The target was a glutaredoxin domain-containing protein from Bacillaceae.

Target sequence: MIMNTKVVIYTAEGCSFCIKQKEWLDNHSIEYKEKKVEFEKNRQELLEKKVLGVPYTIIKIEDEPNEITVAGFKLNKLESLLLED

Starting nanobody, numbered sequentially along the chain: QVQLQESGGGLVQAGGSLRLSCAASGSISSIKSMGWYRQAPGKEREFVAGINIDGVDLYADSVKGRFTISRDNAKNTVYLQMNSLKPEDTAVYYCAVTDRLSLRALLRPRSNDLYWGQGTQVTVSS

Co-folded model of the target and the binder:
């Protein structure tokens, strides 16, 4: 059975690394929810987390209590968390 | 056959530091990922930190900023530097290793994916 994994990415308009990360997710058929910081609620969420930039990625694995976060465009960490060997 | 030799546990005052070590040896053709887990009395074993052979690391939320995982690939040894220790960090700490590169394997291990150490007690007094 496939375990549910939810991916949320915070992005901004004009962010080239955000575009590259979304392309990487699409190329691997990984579903995600995009939260654009142009919407005030999304910007406020990042400020509360003390996050200074985009892309910022939150990964939630079903039944895993830890919220996994990746700051910036870090493909090797995404691969280690989202792809299987 | 994999043998894991853990060391570094003990009793420490709150705010103090400890450094755990776990050396792997035996018939391991390739250890890719190594991690630390802990189990407090009456609680389930929980993930603490993991690191793969490429140096990519991952931390449980409860220890971020206080604990640092590192490894020496030549010695197949993983370390856990524990700073700013709190009484709630009191637990038996377990080392585990796997031949999988994916850190997901440390978070959601399948049956028999991990080789486990015997555990070392960490006690943090107030």
């Amino acid at each position: 059975m496939i375990m549910n994994t939810k991916v949320v990415i915070y992005t901004a308009e004009g962010c080239s690394f955000c575009i590259k990360q979304k392309e990487w997710l699409d190329n691997h058929s990984i579903e995600y929810k995009e939260k654009k910081v142009e919407f005030e609620k999304n910007r406020q969420e990042l400020l509360e987390k003390k996050v200074l930039g985009v892309p910022y990625t939150i990964i939630k694995i079903e039944d895993e209590p830890n919220e996994i976060t990746v700051a910036g465009f870090k493909l090797n960490k995404l691969e280690s968390l989202l792809l299987e060997d | 056959q994999v043998q894991l030799q853990e060391s570094g546990g003990g009793l420490v005052q709150a705010g103090g530091s400890l450094r755990l070590s776990c050396a792997a040896s035996g018939s391991i053709s390739s250890i890719k990922s190594m991690g630390w887990y802990r189990q407090a009395p009456g609680k389930e074993r929980e993930f603490v930190a993991g690191i793969n052979i490429d140096g990519v690391d991952l931390y449980a939320d409860s220890v971020k900023g206080r604990f640092t995982i590192s490894r020496d690939n030549a010695k197949n040894t993983v370390y856990l530097q524990m700073n700013s220790l709190k009484p709630e960090d009191t637990a038996v700490y377990y080392c585990a290793v796997t031949d999988r590169l994916s850190l997901r394997a440390l978070l959601r291990p399948r049956s028999n994916d991990l080789y486990w150490g015997q555990g070392t007690q960490v006690t943090v007094s107030s």

All structures and changes in binding were computed, not measured.

## Variant 1: P109T

Binder P109, in CDR3, had no stable contact with the target. The predicted grip of the P109T variant tightened greatly, and it became the template.

T109 only grazed target E64, but contacts shifted elsewhere: binder D57 gained a salt bridge to target K77, and binder N52 lost its hydrogen bond to target S80. Removing the proline may have let the loop settle differently.

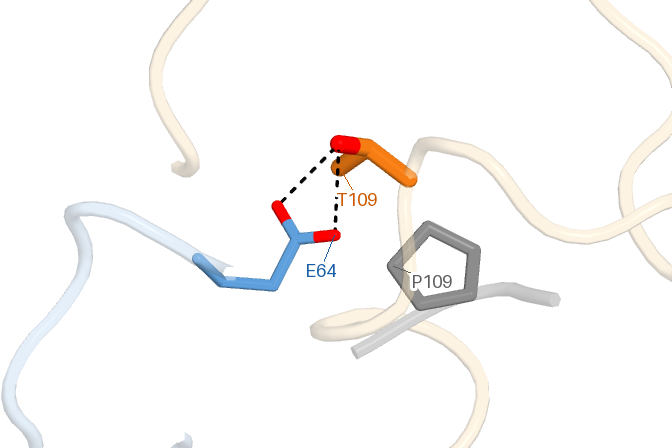
P109T near target E64, with the old binder overlaid on the new pose (old side chain gray, new orange, target blue). Here and below, any dashes link polar atoms that lie close in one sampled model; the text goes by what most predictions agree on, which may be fewer bonds.

## Variant 2: V56Y and L107K

Binder V56 (CDR2) lay against target N76 and K77, and binder L107 (CDR3) against target I61 and I68. The two changes sharply lowered predicted affinity.

No reliable pose emerged. A charged lysine probably suited the two isoleucines poorly, although the bulky tyrosine could also have contributed.

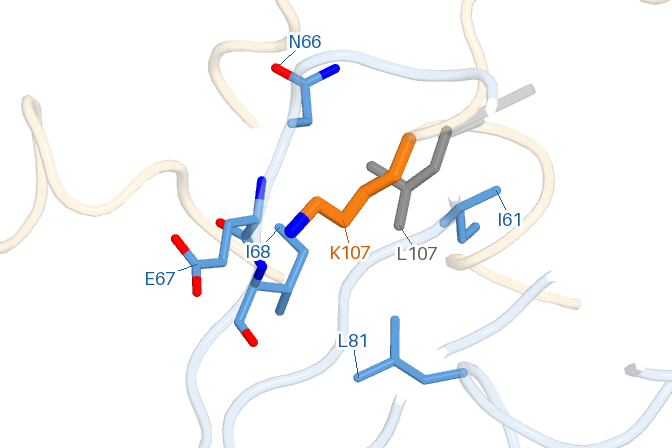
L107K overlaid on the template's pose, beside target I61, I68 and L81.

## Variant 3: R108S and N112S

In CDR3, R108 formed a salt bridge with target E84, while N112 had no lasting contact. Modelled engagement with the target weakened.

S108 merely brushed target M3, and S112 stayed out of contact. Losing the salt bridge may have mattered in this template, but the two changes could not be separated.

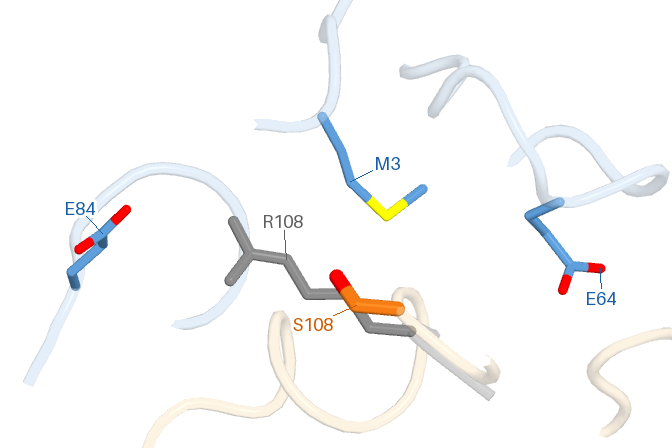
R108S with target M3, E64 and E84.

## Variant 4: R110Y

R110, in CDR3, made only marginal contact with target D63. In the predictions, R110Y looked like a step backward.

The tyrosine's contact was equally marginal, so contacts did not explain the loss. A positive charge may simply have been preferable near this acidic target loop.

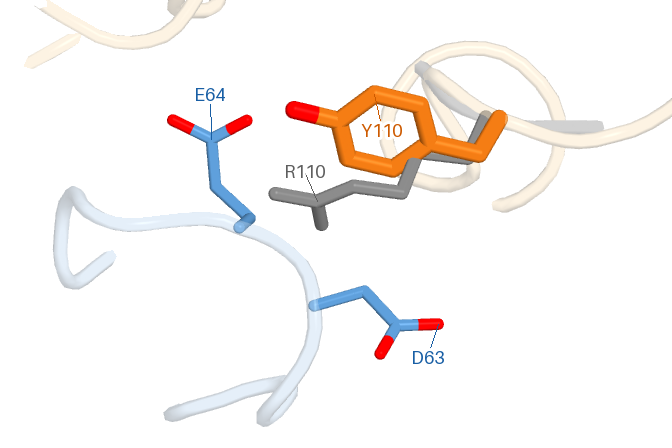
R110Y with target D63 and E64.

## Variant 5: R100E

R100, also in CDR3, rested against target D85. After R100E, the binder showed a large loss in predicted affinity.

The glutamate placed a negative charge beside D85, making repulsion the likely cause. Binder S102 also lost a hydrogen bond to the backbone of target L83.

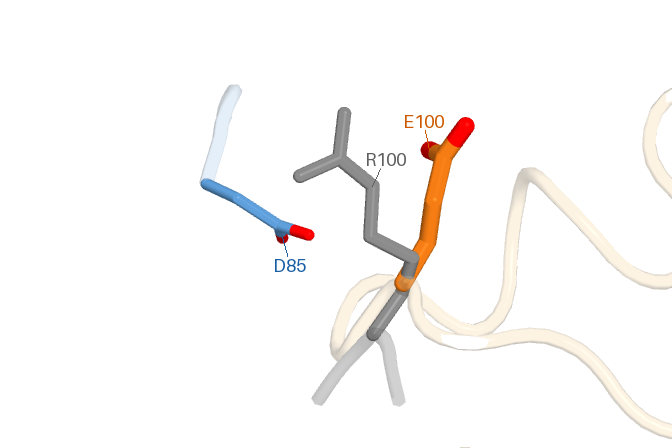
R100E with target D85.

## Variant 6: L101P

The backbone of L101, in CDR3, was hydrogen-bonded to target D85. The computed grip tightened with L101P, and this variant became the template.

Proline, which has no backbone NH, lay against D85 instead. Binder N52 regained its bond to target S80, and binder L58 its contact with target I68. The ring may have held CDR3 in a favorable shape.

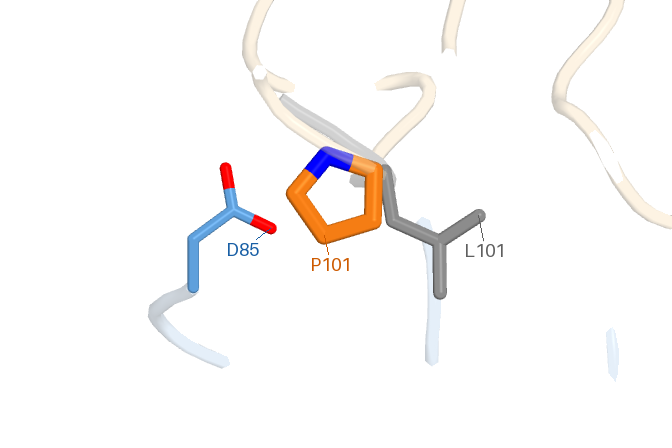
L101P with target D85.

## Variant 7: V56I and R108D

Binder V56 touched target N76 and K77, while binder R108 no longer had a stable partner. Together the changes raised predicted affinity, and both were carried forward.

I56 kept a nonpolar contact with K77. D108 sat near target D63, a normally unfavorable pairing of like charges. However, binder R100 gained a salt bridge to target D85, and binder R110 moved against D63. The benefit may have been indirect and could not be assigned to either change.

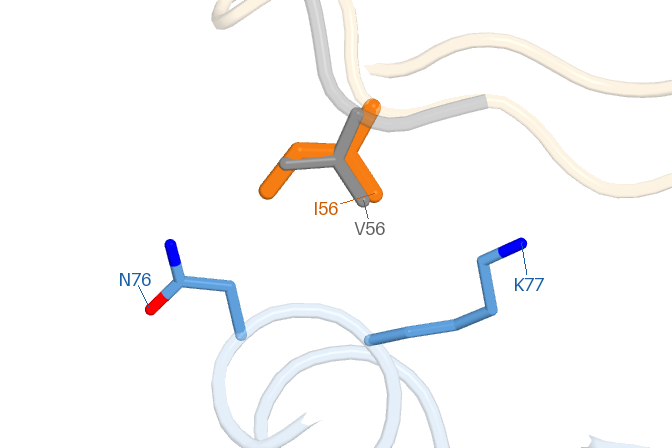
V56I with target N76 and K77.

## Variant 8: I28T and N112S

Neither I28 (CDR1) nor N112 (CDR3) made persistent contact with the target. The variant's computed engagement faded markedly.

Neither replacement made stable contact, yet binder R100 lost its salt bridge to target D85. An effect on loop shape was possible. N112S had now appeared in two weaker variants, though never alone.

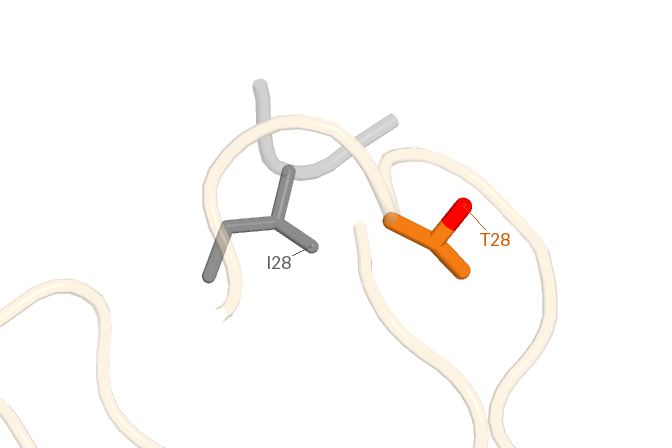
I28T, with the old binder overlaid on the new pose and no target residue close enough to draw.

## Variant 9: D54S and L58A

In CDR2, D54 had no stable contact, and L58 lay against target I68 and L81. The predicted result was essentially a tie, so the template was retained.

S54 remained out of contact, and A58 reached only L81. New contacts, including a salt bridge from binder D57 to target K77, may have offset the smaller hydrophobic surface.

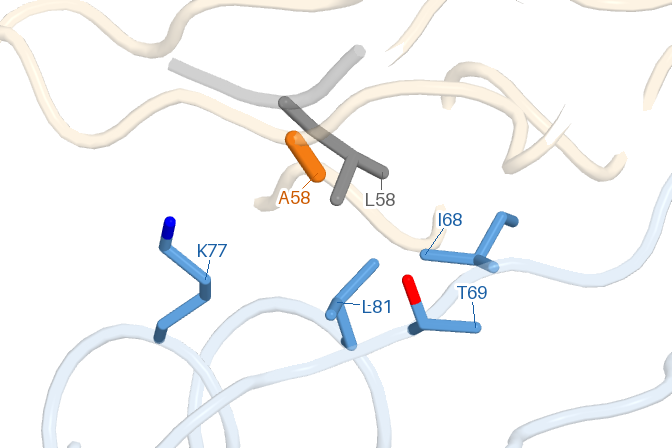
L58A with target I68, T69, K77 and L81.

## Variant 10: N52L and D108S

Binder N52 (CDR2) was hydrogen-bonded to target S80, and binder D108 lay near the like-charged target D63. The variant showed parity with the template in predicted affinity and was not adopted.

L52 and S108 only skimmed those partners. Relief of repulsion may have balanced lost hydrogen bonding, or neither position mattered much.

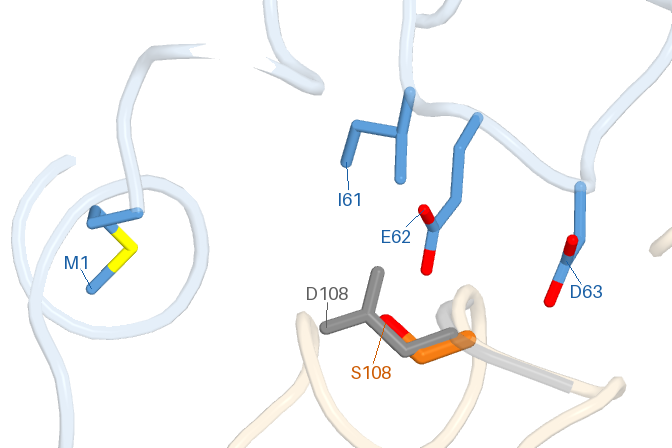
D108S with target I61, E62 and D63.

## Variant 11: R104L

R104, in CDR3, was hydrogen-bonded to target T5 and the backbones of target S80 and L81, and also leaned against L81. With R104L, the modelled grip loosened considerably.

Leucine touched only target I61, and all those bonds were gone. This site, at the end of a target helix, apparently needed arginine's reach and hydrogen-bond donors.

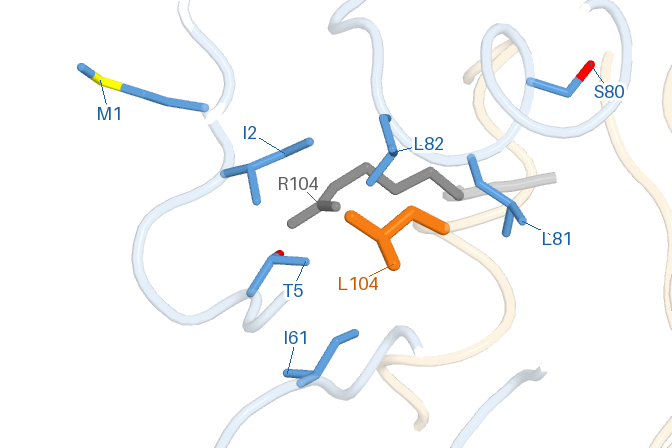
R104L with target T5, I61, S80 and L81.

## Variant 12: D57W and P101T

The backbone of binder D57 (CDR2) was hydrogen-bonded to target K77, and binder P101 rested against target D85. These changes cut predicted affinity substantially.

W57 kept the bond and lay along K77, while T101 made a backbone bond to D85. Losing proline's rigidity or aspartate's negative charge near K77 may have outweighed the added contact.

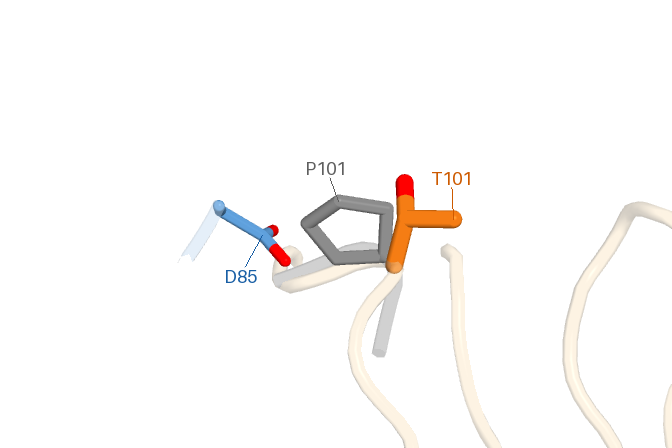
P101T with target D85.

## Variant 13: P101I

Here binder P101, which lay against target D85, was changed alone. Predicted engagement fell steeply.

I101 made a backbone bond to D85, but binder N52 and S102 lost hydrogen bonds to target S80 and D85, respectively. Proline's constraint on the loop appeared more valuable than the backbone bond.

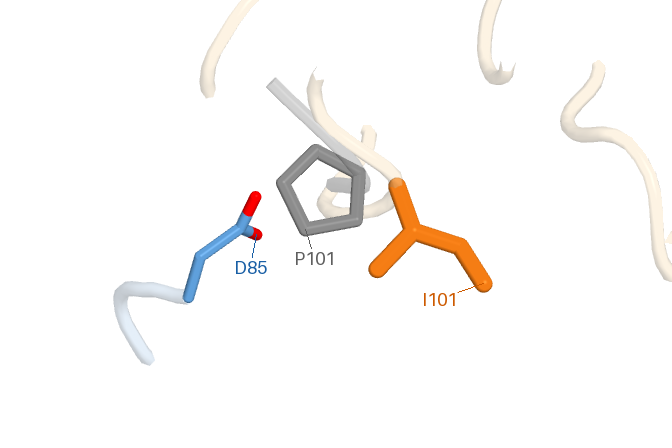
P101I with target D85.

## Variant 14: L107N and D108S

Binder L107 covered target I61 and I68, and binder D108 was close to target D63. In the model, this variant looked like a major setback.

It yielded no dependable pose. Because D108S had been tolerated alongside N52L, the likelier cause was a polar asparagine facing the hydrophobic patch.

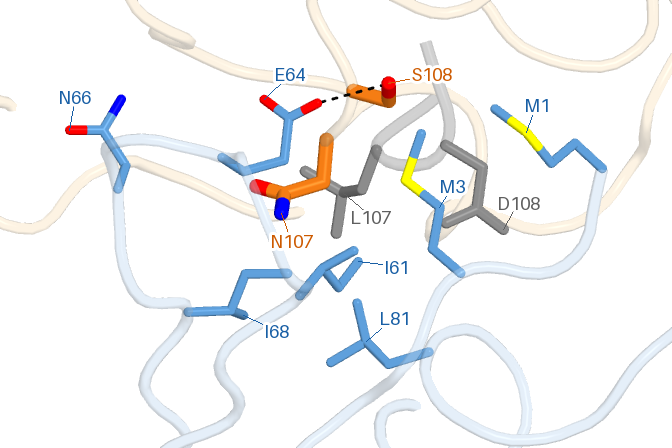
L107N and D108S with target residues including I61, E64, I68 and L81.

## Variant 15: L107F

Binder L107, in contact with target I61 and I68, was next changed alone. After L107F, predicted affinity was lower than the template's.

F107 kept both contacts and also reached target M3, E64 and L81, but binder R104 lost its bond to target T5. The larger ring may have displaced its neighbors, so broader contact did not mean a better fit.

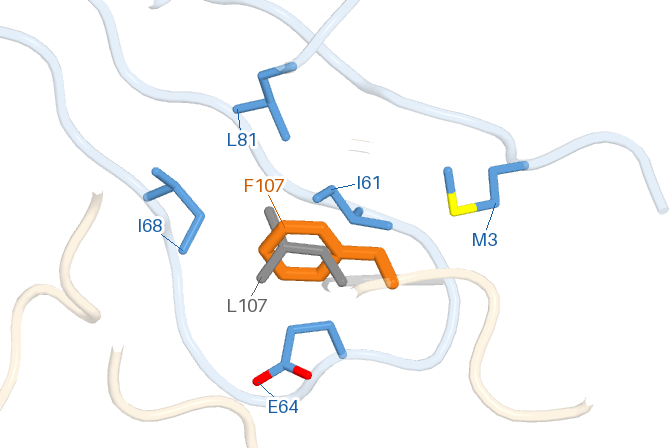
L107F with target M3, I61, E64, I68 and L81.

## Variant 16: P101N and L103F

Binder P101 touched target D85. Binder L103, also in CDR3, lay against target S80 and L81 and was bonded to S80 through its backbone. The predicted grip slackened greatly.

F103 retained most of these contacts, and N101 made a backbone bond to D85. As in the other variants that replaced P101, binder N52 lost its bond to S80. Proline loss was a plausible cause, although L103F was not tested alone.

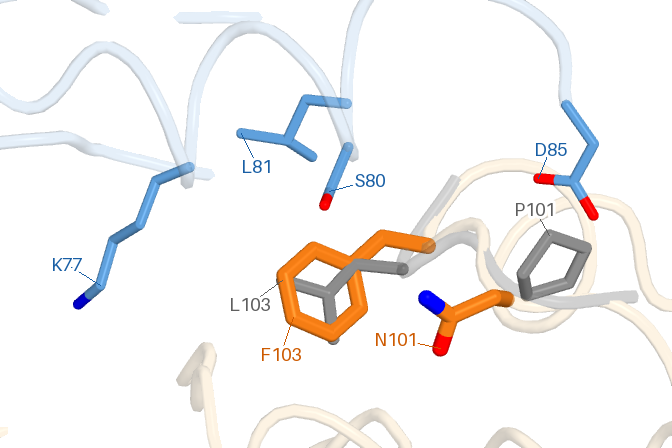
L103F and P101N with target K77, S80, L81 and D85.

## Final design

The best design was variant 7, carrying V56I, L101P, R108D and P109T. It was predicted to bind far better than the starting nanobody, with a confidently modelled interface.

Final sequence: QVQLQESGGGLVQAGGSLRLSCAASGSISSIKSMGWYRQAPGKEREFVAGINIDGIDLYADSVKGRFTISRDNAKNTVYLQMNSLKPEDTAVYYCAVTDRPSLRALLDTRSNDLYWGQGTQVTVSS

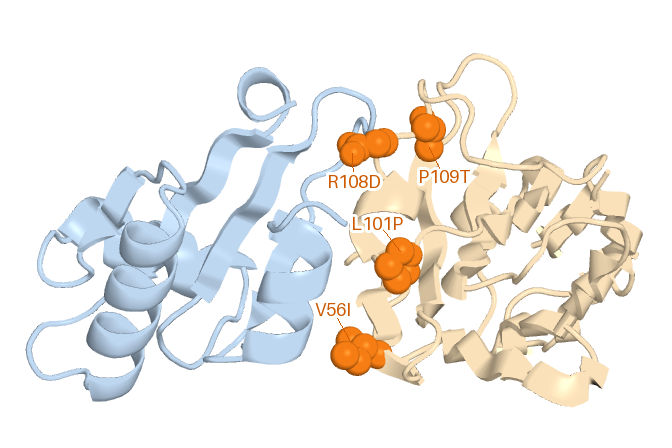
The final complex, with the target pale blue, the binder pale orange and changed side chains as orange spheres.

The predictions favored an interface carried mainly by CDR3. Binder positions 100–104 gripped target S80, L81 and D85, with a positive charge preferred at 100, proline at 101 and arginine at 104. Target I61 and I68 were best matched by leucine at binder 107. Beside the acidic target loop around D63, threonine was preferred to proline at binder 109, and arginine to tyrosine at 110.

In CDR2, binder I56 and D57 held target K77, while binder 52, 54 and 58 tolerated replacements in paired changes. The predictions argued against an acid at binder 100, loss of P101 or R104, and polar or aromatic side chains at 107. They also gave reason for caution in changing residues that made no contact, such as binder I28 and N112.